Minibinder design against a LAGLIDADG homing endonuclease domain protein

The target was a homing endonuclease LAGLIDADG domain-containing protein from a marine sediment metagenome, possibly a single domain of it. The site was a largely helical surface mixing charged side chains with exposed leucines. Every structure and outcome here was computed, and none was confirmed by experiment.

Target sequence: MDGRAVTLELLGTNELEIAYIAGLFDGEGCVAVDRRYLPHNPGLTIEAKIGITTPAPLYLCQRIFGGKVQVETRHKGWHDCYRWRIFAKRAEVFFRVVEPYLIIKKDQANLAITLSSLRHSKSPLRWKIAEKIASLKLVNQPVNPDEQNGNQR

Starting minibinder, 69 residues: MDDFDLDDKERQALVDFIEDKLEKARRYISPETYRELKRIIKNPDSSSDELLAVLIRLQRILNEARARQ

Folding the sequences together gives this model.
Amino acid sequence: MDGRAVTLELLGTNELEIAYIAGLFDGEGCVAVDRRYLPHNPGLTIEAKIGITTPAPLYLCQRIFGGKVQVETRHKGWHDCYRWRIFAKRAEVFFRVVEPYLIIKKDQANLAITLSSLRHSKSPLRWKIAEKIASLKLVNQPVNPDEQNGNQR
Amino acid sequence: MDDFDLDDKERQALVDFIEDKLEKARRYISPETYRELKRIIKNPDSSSDELLAVLIRLQRILNEARARQ
């Protein structure tokens, strides 16, 4: 039994559910890096998050990978937004599992996996990879047309 | 241009890191692919974006290889 098959069995899931989640993540997900300043150990923590107005797919993510589903009141929206977030090692597992099916965010996911592998390192490369992920996040993040256009016209 | 902007120390750290990943990936790629990637990594004129692309490609190979184990 190969390592992926064992991993999916332990997570209680299958390739079809993972492909669905990967497609959802490509459209609505975000690869992020949380920058924490601790007195003795400043760190970079990888994050996966998905925000959508219908929470059912997020409970699927939570069942498989853990994390929290929270309601967020949107500043300008008519409907509540639900957000699923997962961090650190659990986020690394998520990225490794969904990455084979990602198309839009595949490179970002691989950078996050790489950054996670450097979490105990003092290498300056950690910060540069985090900067690259942030750069790609801004380019690939869904943009609210009203927010983008409202300040210019 | 979203250049992956690196100073000399950061570039060397990236090269060293990529070489380590290439050697770990060696058994999963053809000798021709190994030679091509090694050439890019060792070329002092390779851009930071080219090195980043090699890193991402190697991470994808290693992630797939880990899944089979």

Initially, the binder's N-terminal loop and helix 1 lay against target P124, L125 and K128, helix 3 ran from target K132 past L111 to R96, and the tail reached target G3 and R4. Each design was compared with its parent, the best design up to that point. All mutations were in the binder.

D2S+N63Y+A67H+R68Q ranked far lower than the starting design. It could not be placed reliably on the target. Binder N63 had hydrogen-bonded to target R96 and E99, and a bulky tyrosine may not have fitted there, although its effect was not isolated.

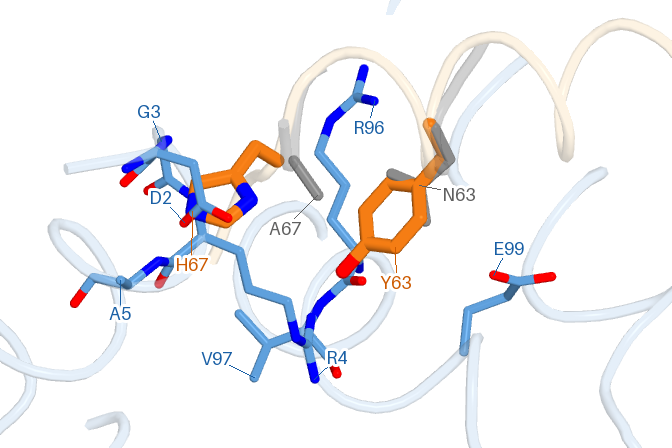
N63Y and A67H near target R4, R96 and E99, with old side chains gray, new ones orange and target residues blue. Throughout, dashed lines are the polar contacts of just the one model drawn; the discussion ignores those that don't recur across predictions.

With D5E+N63H+R66V, predicted binding was greatly reduced. Again no dependable pose emerged. The position shared with the previous design was binder 63, which suggested that the asparagine's hydrogen bonds mattered.

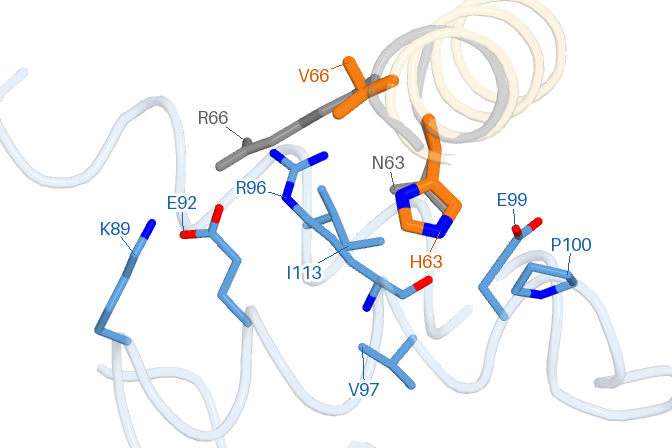
N63H and R66V beside target K89, R96 and E99.

L14F+I56L+R66A+A67L left predicted binding essentially unchanged, and the parent was kept. Binder F14, L56 and L67 made the same contacts as their predecessors. R66A removed a positive charge near target K89 and R96, but any benefit may have been offset by lost packing at binder E10 and L55.

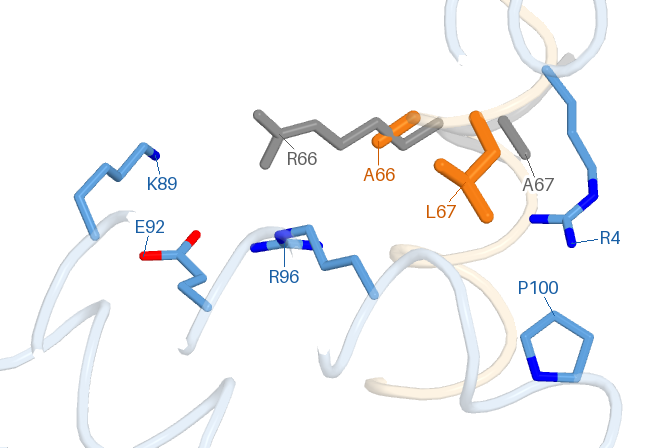
A67L and R66A with target R4, K89 and R96.

F4M+L14V+L52M+Q69H ranked lower. The ring of binder F4 had rested against target K128 and K132, whereas methionine only grazed K128 and E131. Binder D5 and E10 also lost their hold on K128, and a new salt bridge from binder D49 to target K132 apparently did not compensate. The ring may have steadied the whole loop.

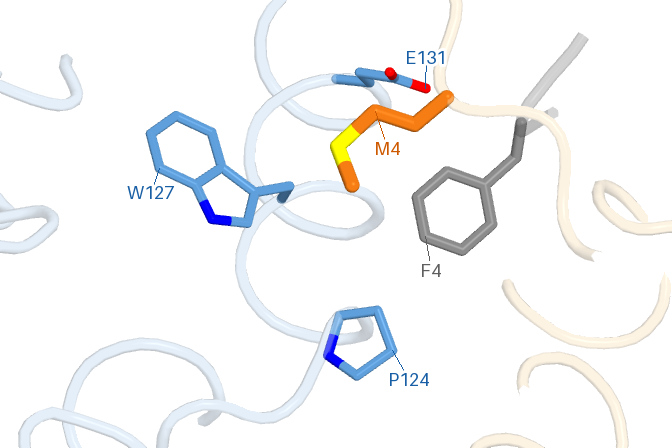
F4M near target P124, W127 and E131.

For D2L+L52I+I56L, predicted affinity decreased. The binder's placement was uncertain. In the parent, L52 had touched target K132, I56 had touched target D107 and L111, and D2 had no lasting partner. These contacts did not explain the result.

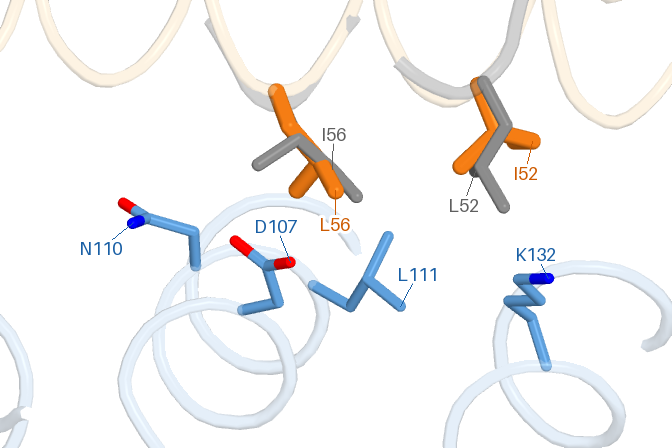
I56L and L52I with target D107, L111 and K132.

K21D+R66L+A67E was expected to hurt binding greatly. No reliable complex was obtained. Binder K21 had only brushed target T114 and S117, while binder R66 and A67 had lain against target R96 and R4, respectively. The loss could not be assigned to any one mutation.

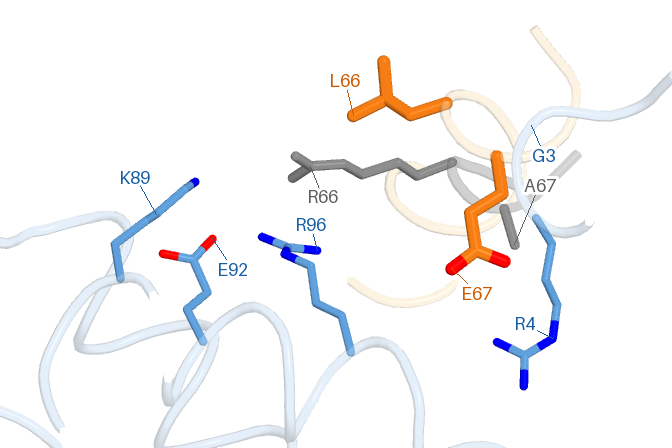
A67E and R66L beside target R4, K89 and R96.

F4W+F17L+A67E ranked far higher and became the parent. Binder W4 kept the packing against target K128 and K132 and added a hydrogen bond to the K128 backbone. Binder E67 kept the backbone hydrogen bond with target R4 and gained a salt bridge to it, while binder L17 still touched target L118 and L125 but no longer T114. The two new polar contacts plausibly drove the gain, though A67E had also been in the previous design and so was no guarantee of one.

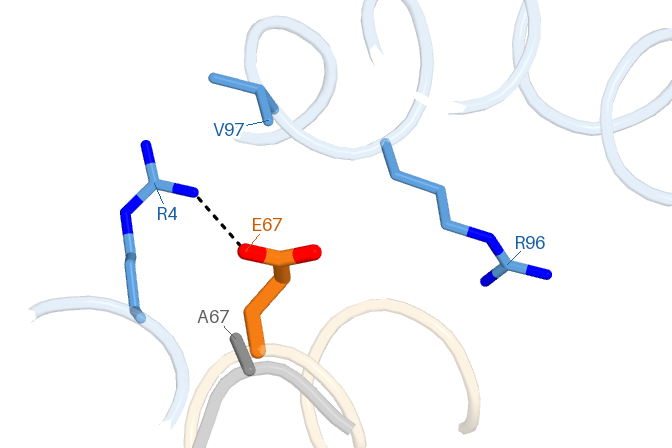
A67E with target R4, R96 and V97.

On this parent, E10R+D49E+I56F sharply reduced predicted binding. The design had no trustworthy pose. Binder E10 had lain against target P124 and K128, so arginine there probably faced repulsion from the lysine. Phenylalanine may also have crowded target D107 and L111.

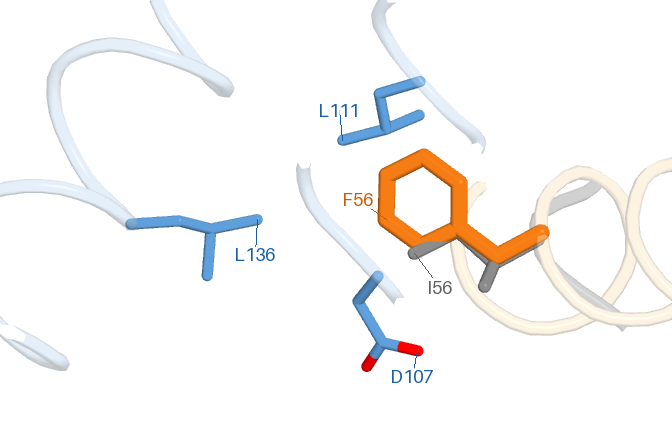
I56F near target D107, L111 and L136.

K9H+E10K+D49E also ranked far lower. Its position on the target was unresolved. Binder K9 and D49 had been marginal contacts, making the charge reversal at binder 10 the likelier cause, although D49E was common to both designs too.

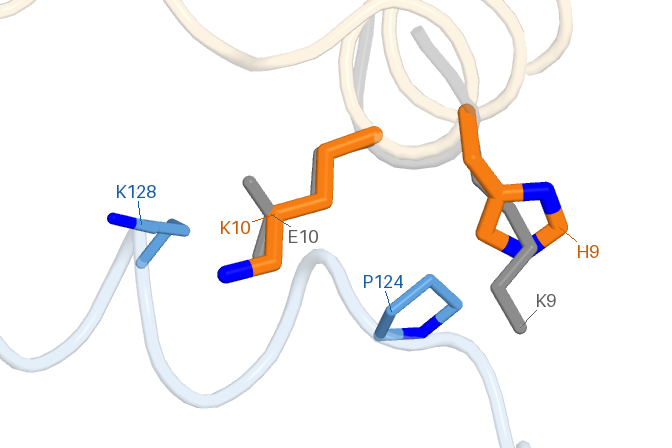
E10K and K9H beside target P124 and K128.

With D2R+L6I+E10D+R60Y, predicted affinity decreased steeply. Binder Y60 removed a like charge beside target K106 and hydrogen-bonded to target D107, both seemingly favorable, and binder I6 still touched target K128. However, the shorter binder D10 hardly reached target P124 and K128, so length may have mattered there as well as charge.

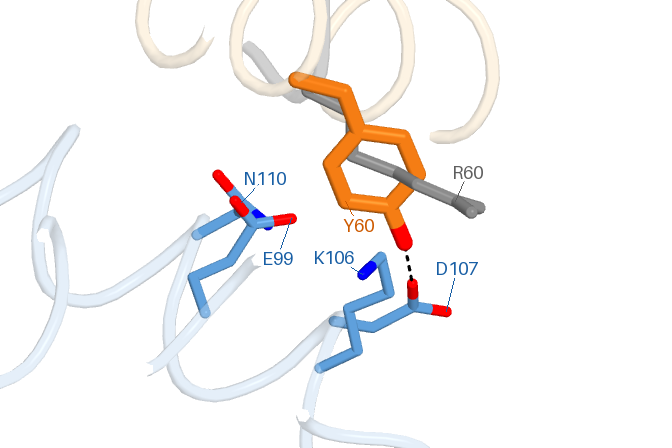
R60Y with target K106, D107 and N110.

D2E+L14R+I56K+E67A ranked far below the parent. No binding mode could be assigned with confidence. Alanine could not keep the salt bridge to target R4, and the charges at binder 14 and 56 probably suited target L125 and L111 poorly, since burying a charge against leucine is costly.

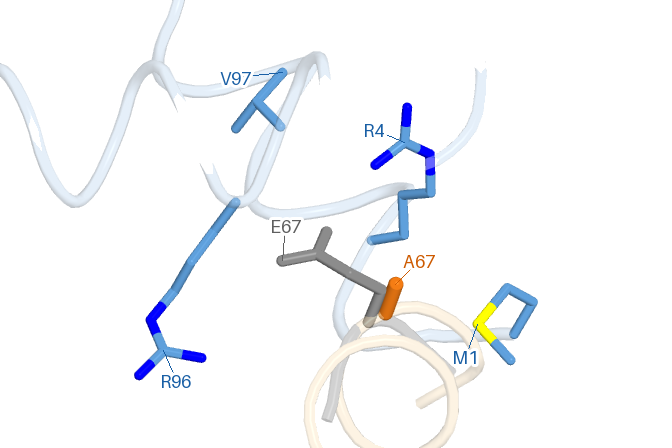
E67A near target R4, R96 and V97.

D2F+E10Q+L14Q+E67D was expected to hurt binding severely. It too lacked a reliable pose. Plausible causes were the loss of a negative charge near target K128, a polar group against target L125, and a shorter reach toward target R4.

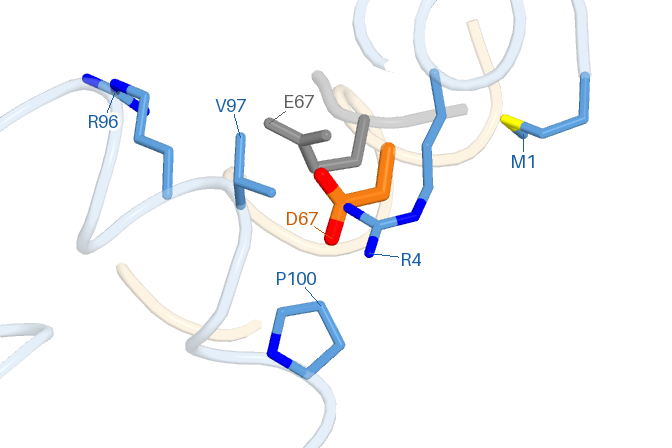
E67D beside target R4, R96 and P100.

A13E+I56L+R60H+R66L improved predicted binding, and all four mutations were carried forward. Binder A13 had touched only target P124, whereas glutamate hydrogen-bonded to target S123 and lay along S123, P124 and L125. Binder H60 hydrogen-bonded to target E99, and binder L66 settled among target R4, T7 and R96. Both replaced arginines that had sat near positive target residues, which probably eased repulsion. Binder L56 kept the contacts of the isoleucine.

Nearby, binder N63 gained packing against target E99 and P100 and a hydrogen bond to target N110. In exchange, binder L17 left target L118 and L125 for T114, binder Q59 lost its hydrogen bond to T114, and binder E67 no longer paired with target R4.

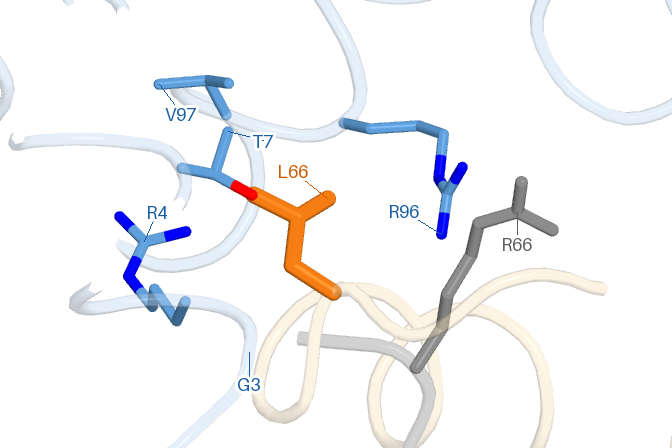
R66L with target R4, T7 and R96.

L14H+L17A+L55V+Q59M ranked far lower than the new parent. The complex was too uncertain to read. The three binder leucines had covered target L125 and T114, and binder Q59 had met target N110 and I113. Smaller or more polar replacements for the leucines likely thinned this packing.

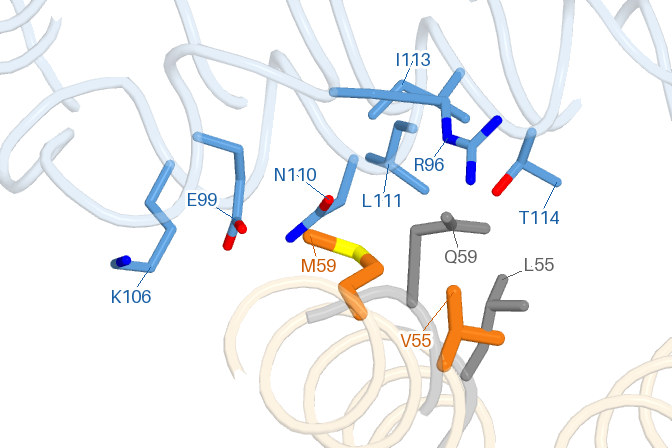
Q59M and L55V near target N110, I113 and T114.

L52F+L56M+L66F reduced predicted binding. The binder shifted, with F52 reaching target I129 as well as K132 and M56 staying on target D107 and L111. Binder F66 kept none of the leucine's contacts, and binder N63 lost its packing on target E99 and P100. These losses may have outweighed new contacts at binder L17 and K21.

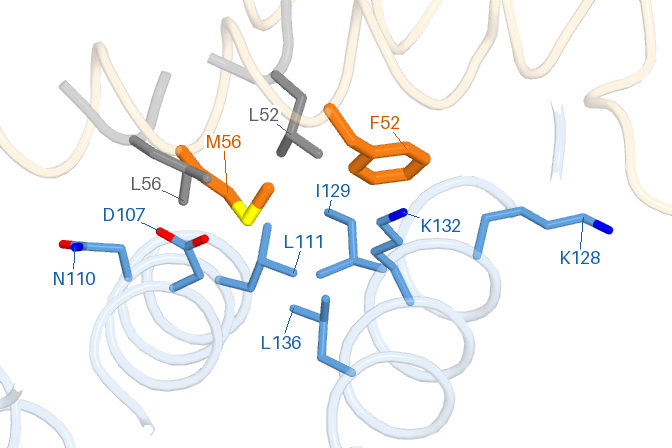
L56M and L52F with target D107, L111, I129 and K132.

For E13N+L56A+L66N, predicted affinity decreased greatly. Binder N13 lost the hydrogen bond to target S123 and most of its packing, and binder N66 found no stable partner. Binder A56 still touched target D107 and L111, which pointed toward the other two positions.

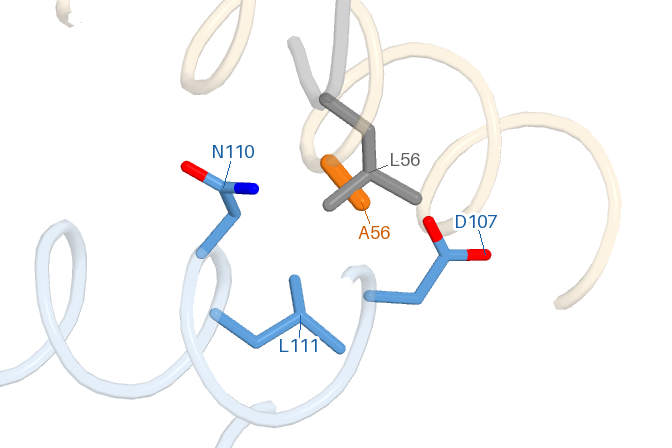
L56A beside target D107, N110 and L111.

L6D+L56Y+H60N+E67Q was expected to hurt by a wide margin. It gave no credible pose. Binder L6 had rested on target K128 and binder H60 had bonded to target E99, so either loss could have contributed. Tyrosine at binder 56, like phenylalanine earlier, may have been too bulky.

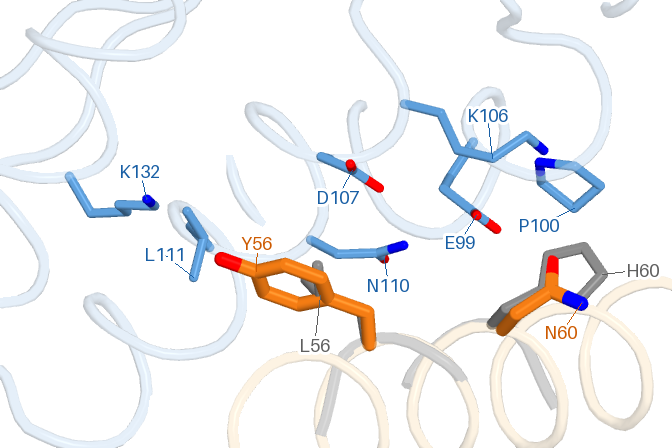
L56Y and H60N near target E99, D107 and L111.

E13Q+L52S+L56R+E67S ranked far lower. Binder Q13 kept the glutamate's contacts and added a hydrogen bond to the target L125 backbone, and binder R56 formed a salt bridge with target D107. Yet R56 gave up target L111, binder S52 lost target K132, and binder L55 came off target T114. New polar contacts apparently could not replace the hydrophobic packing of helix 3.

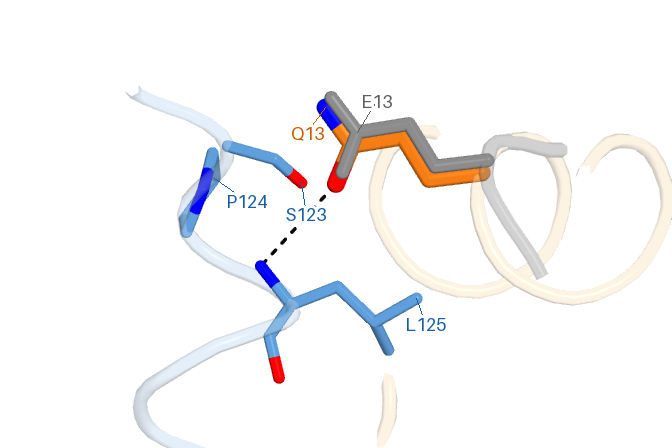
E13Q with target S123, P124 and L125.

With W4Y+L17M+N63S, predicted binding was much reduced. The binder could not be positioned with confidence. Serine was probably too short to bridge target E99 and N110 as binder N63 had, and tyrosine may not have matched the fit of binder W4 against target K128, I129 and K132.

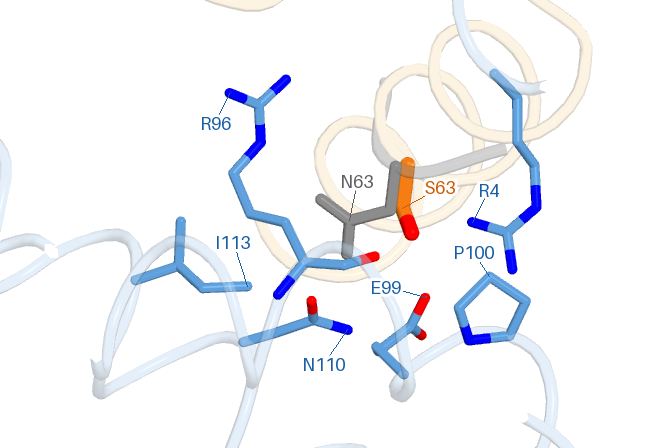
N63S beside target R96, E99, P100 and N110.

The best design overall carried F4W+A13E+F17L+I56L+R60H+R66L+A67E. It ranked far higher than the start, and its interface was predicted with confidence.

Final sequence: MDDWDLDDKERQELVDLIEDKLEKARRYISPETYRELKRIIKNPDSSSDELLAVLLRLQHILNEALERQ

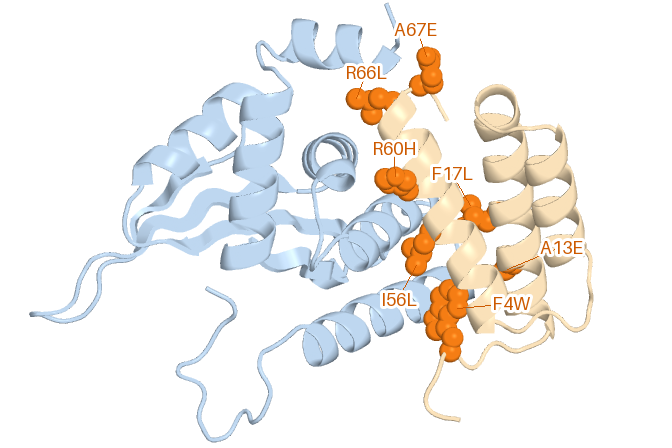
The final complex, with the target pale blue, the binder pale orange and side chains that differ from the start as orange spheres.

The predictions favored a hydrophobic middle held by specific contacts at both ends, although mutations came in groups and the individual roles were inferred. At one end, they favored tryptophan at binder 4 against target K128 and K132, glutamate at binder 10 beside K128, and a long polar side chain at binder 13 to reach target S123. In the middle, leucines at binder 14, 17, 52, 55 and 56 covered target L125, T114, K132 and L111. At the other end, the preferred residues were histidine at binder 60 for target E99, asparagine at binder 63 for target E99 and N110, and leucine at binder 66 among target R4, T7 and R96. Glutamate at binder 67 was retained, but made little contact in the final complex.

The predictions argued against replacing binder N63, shortening binder E10 or reversing its charge, placing aromatic or positive side chains at binder 56, and putting polar ones at binder 14 or 52. An added hydrogen bond or salt bridge was no assurance of better predicted binding when packing was lost elsewhere.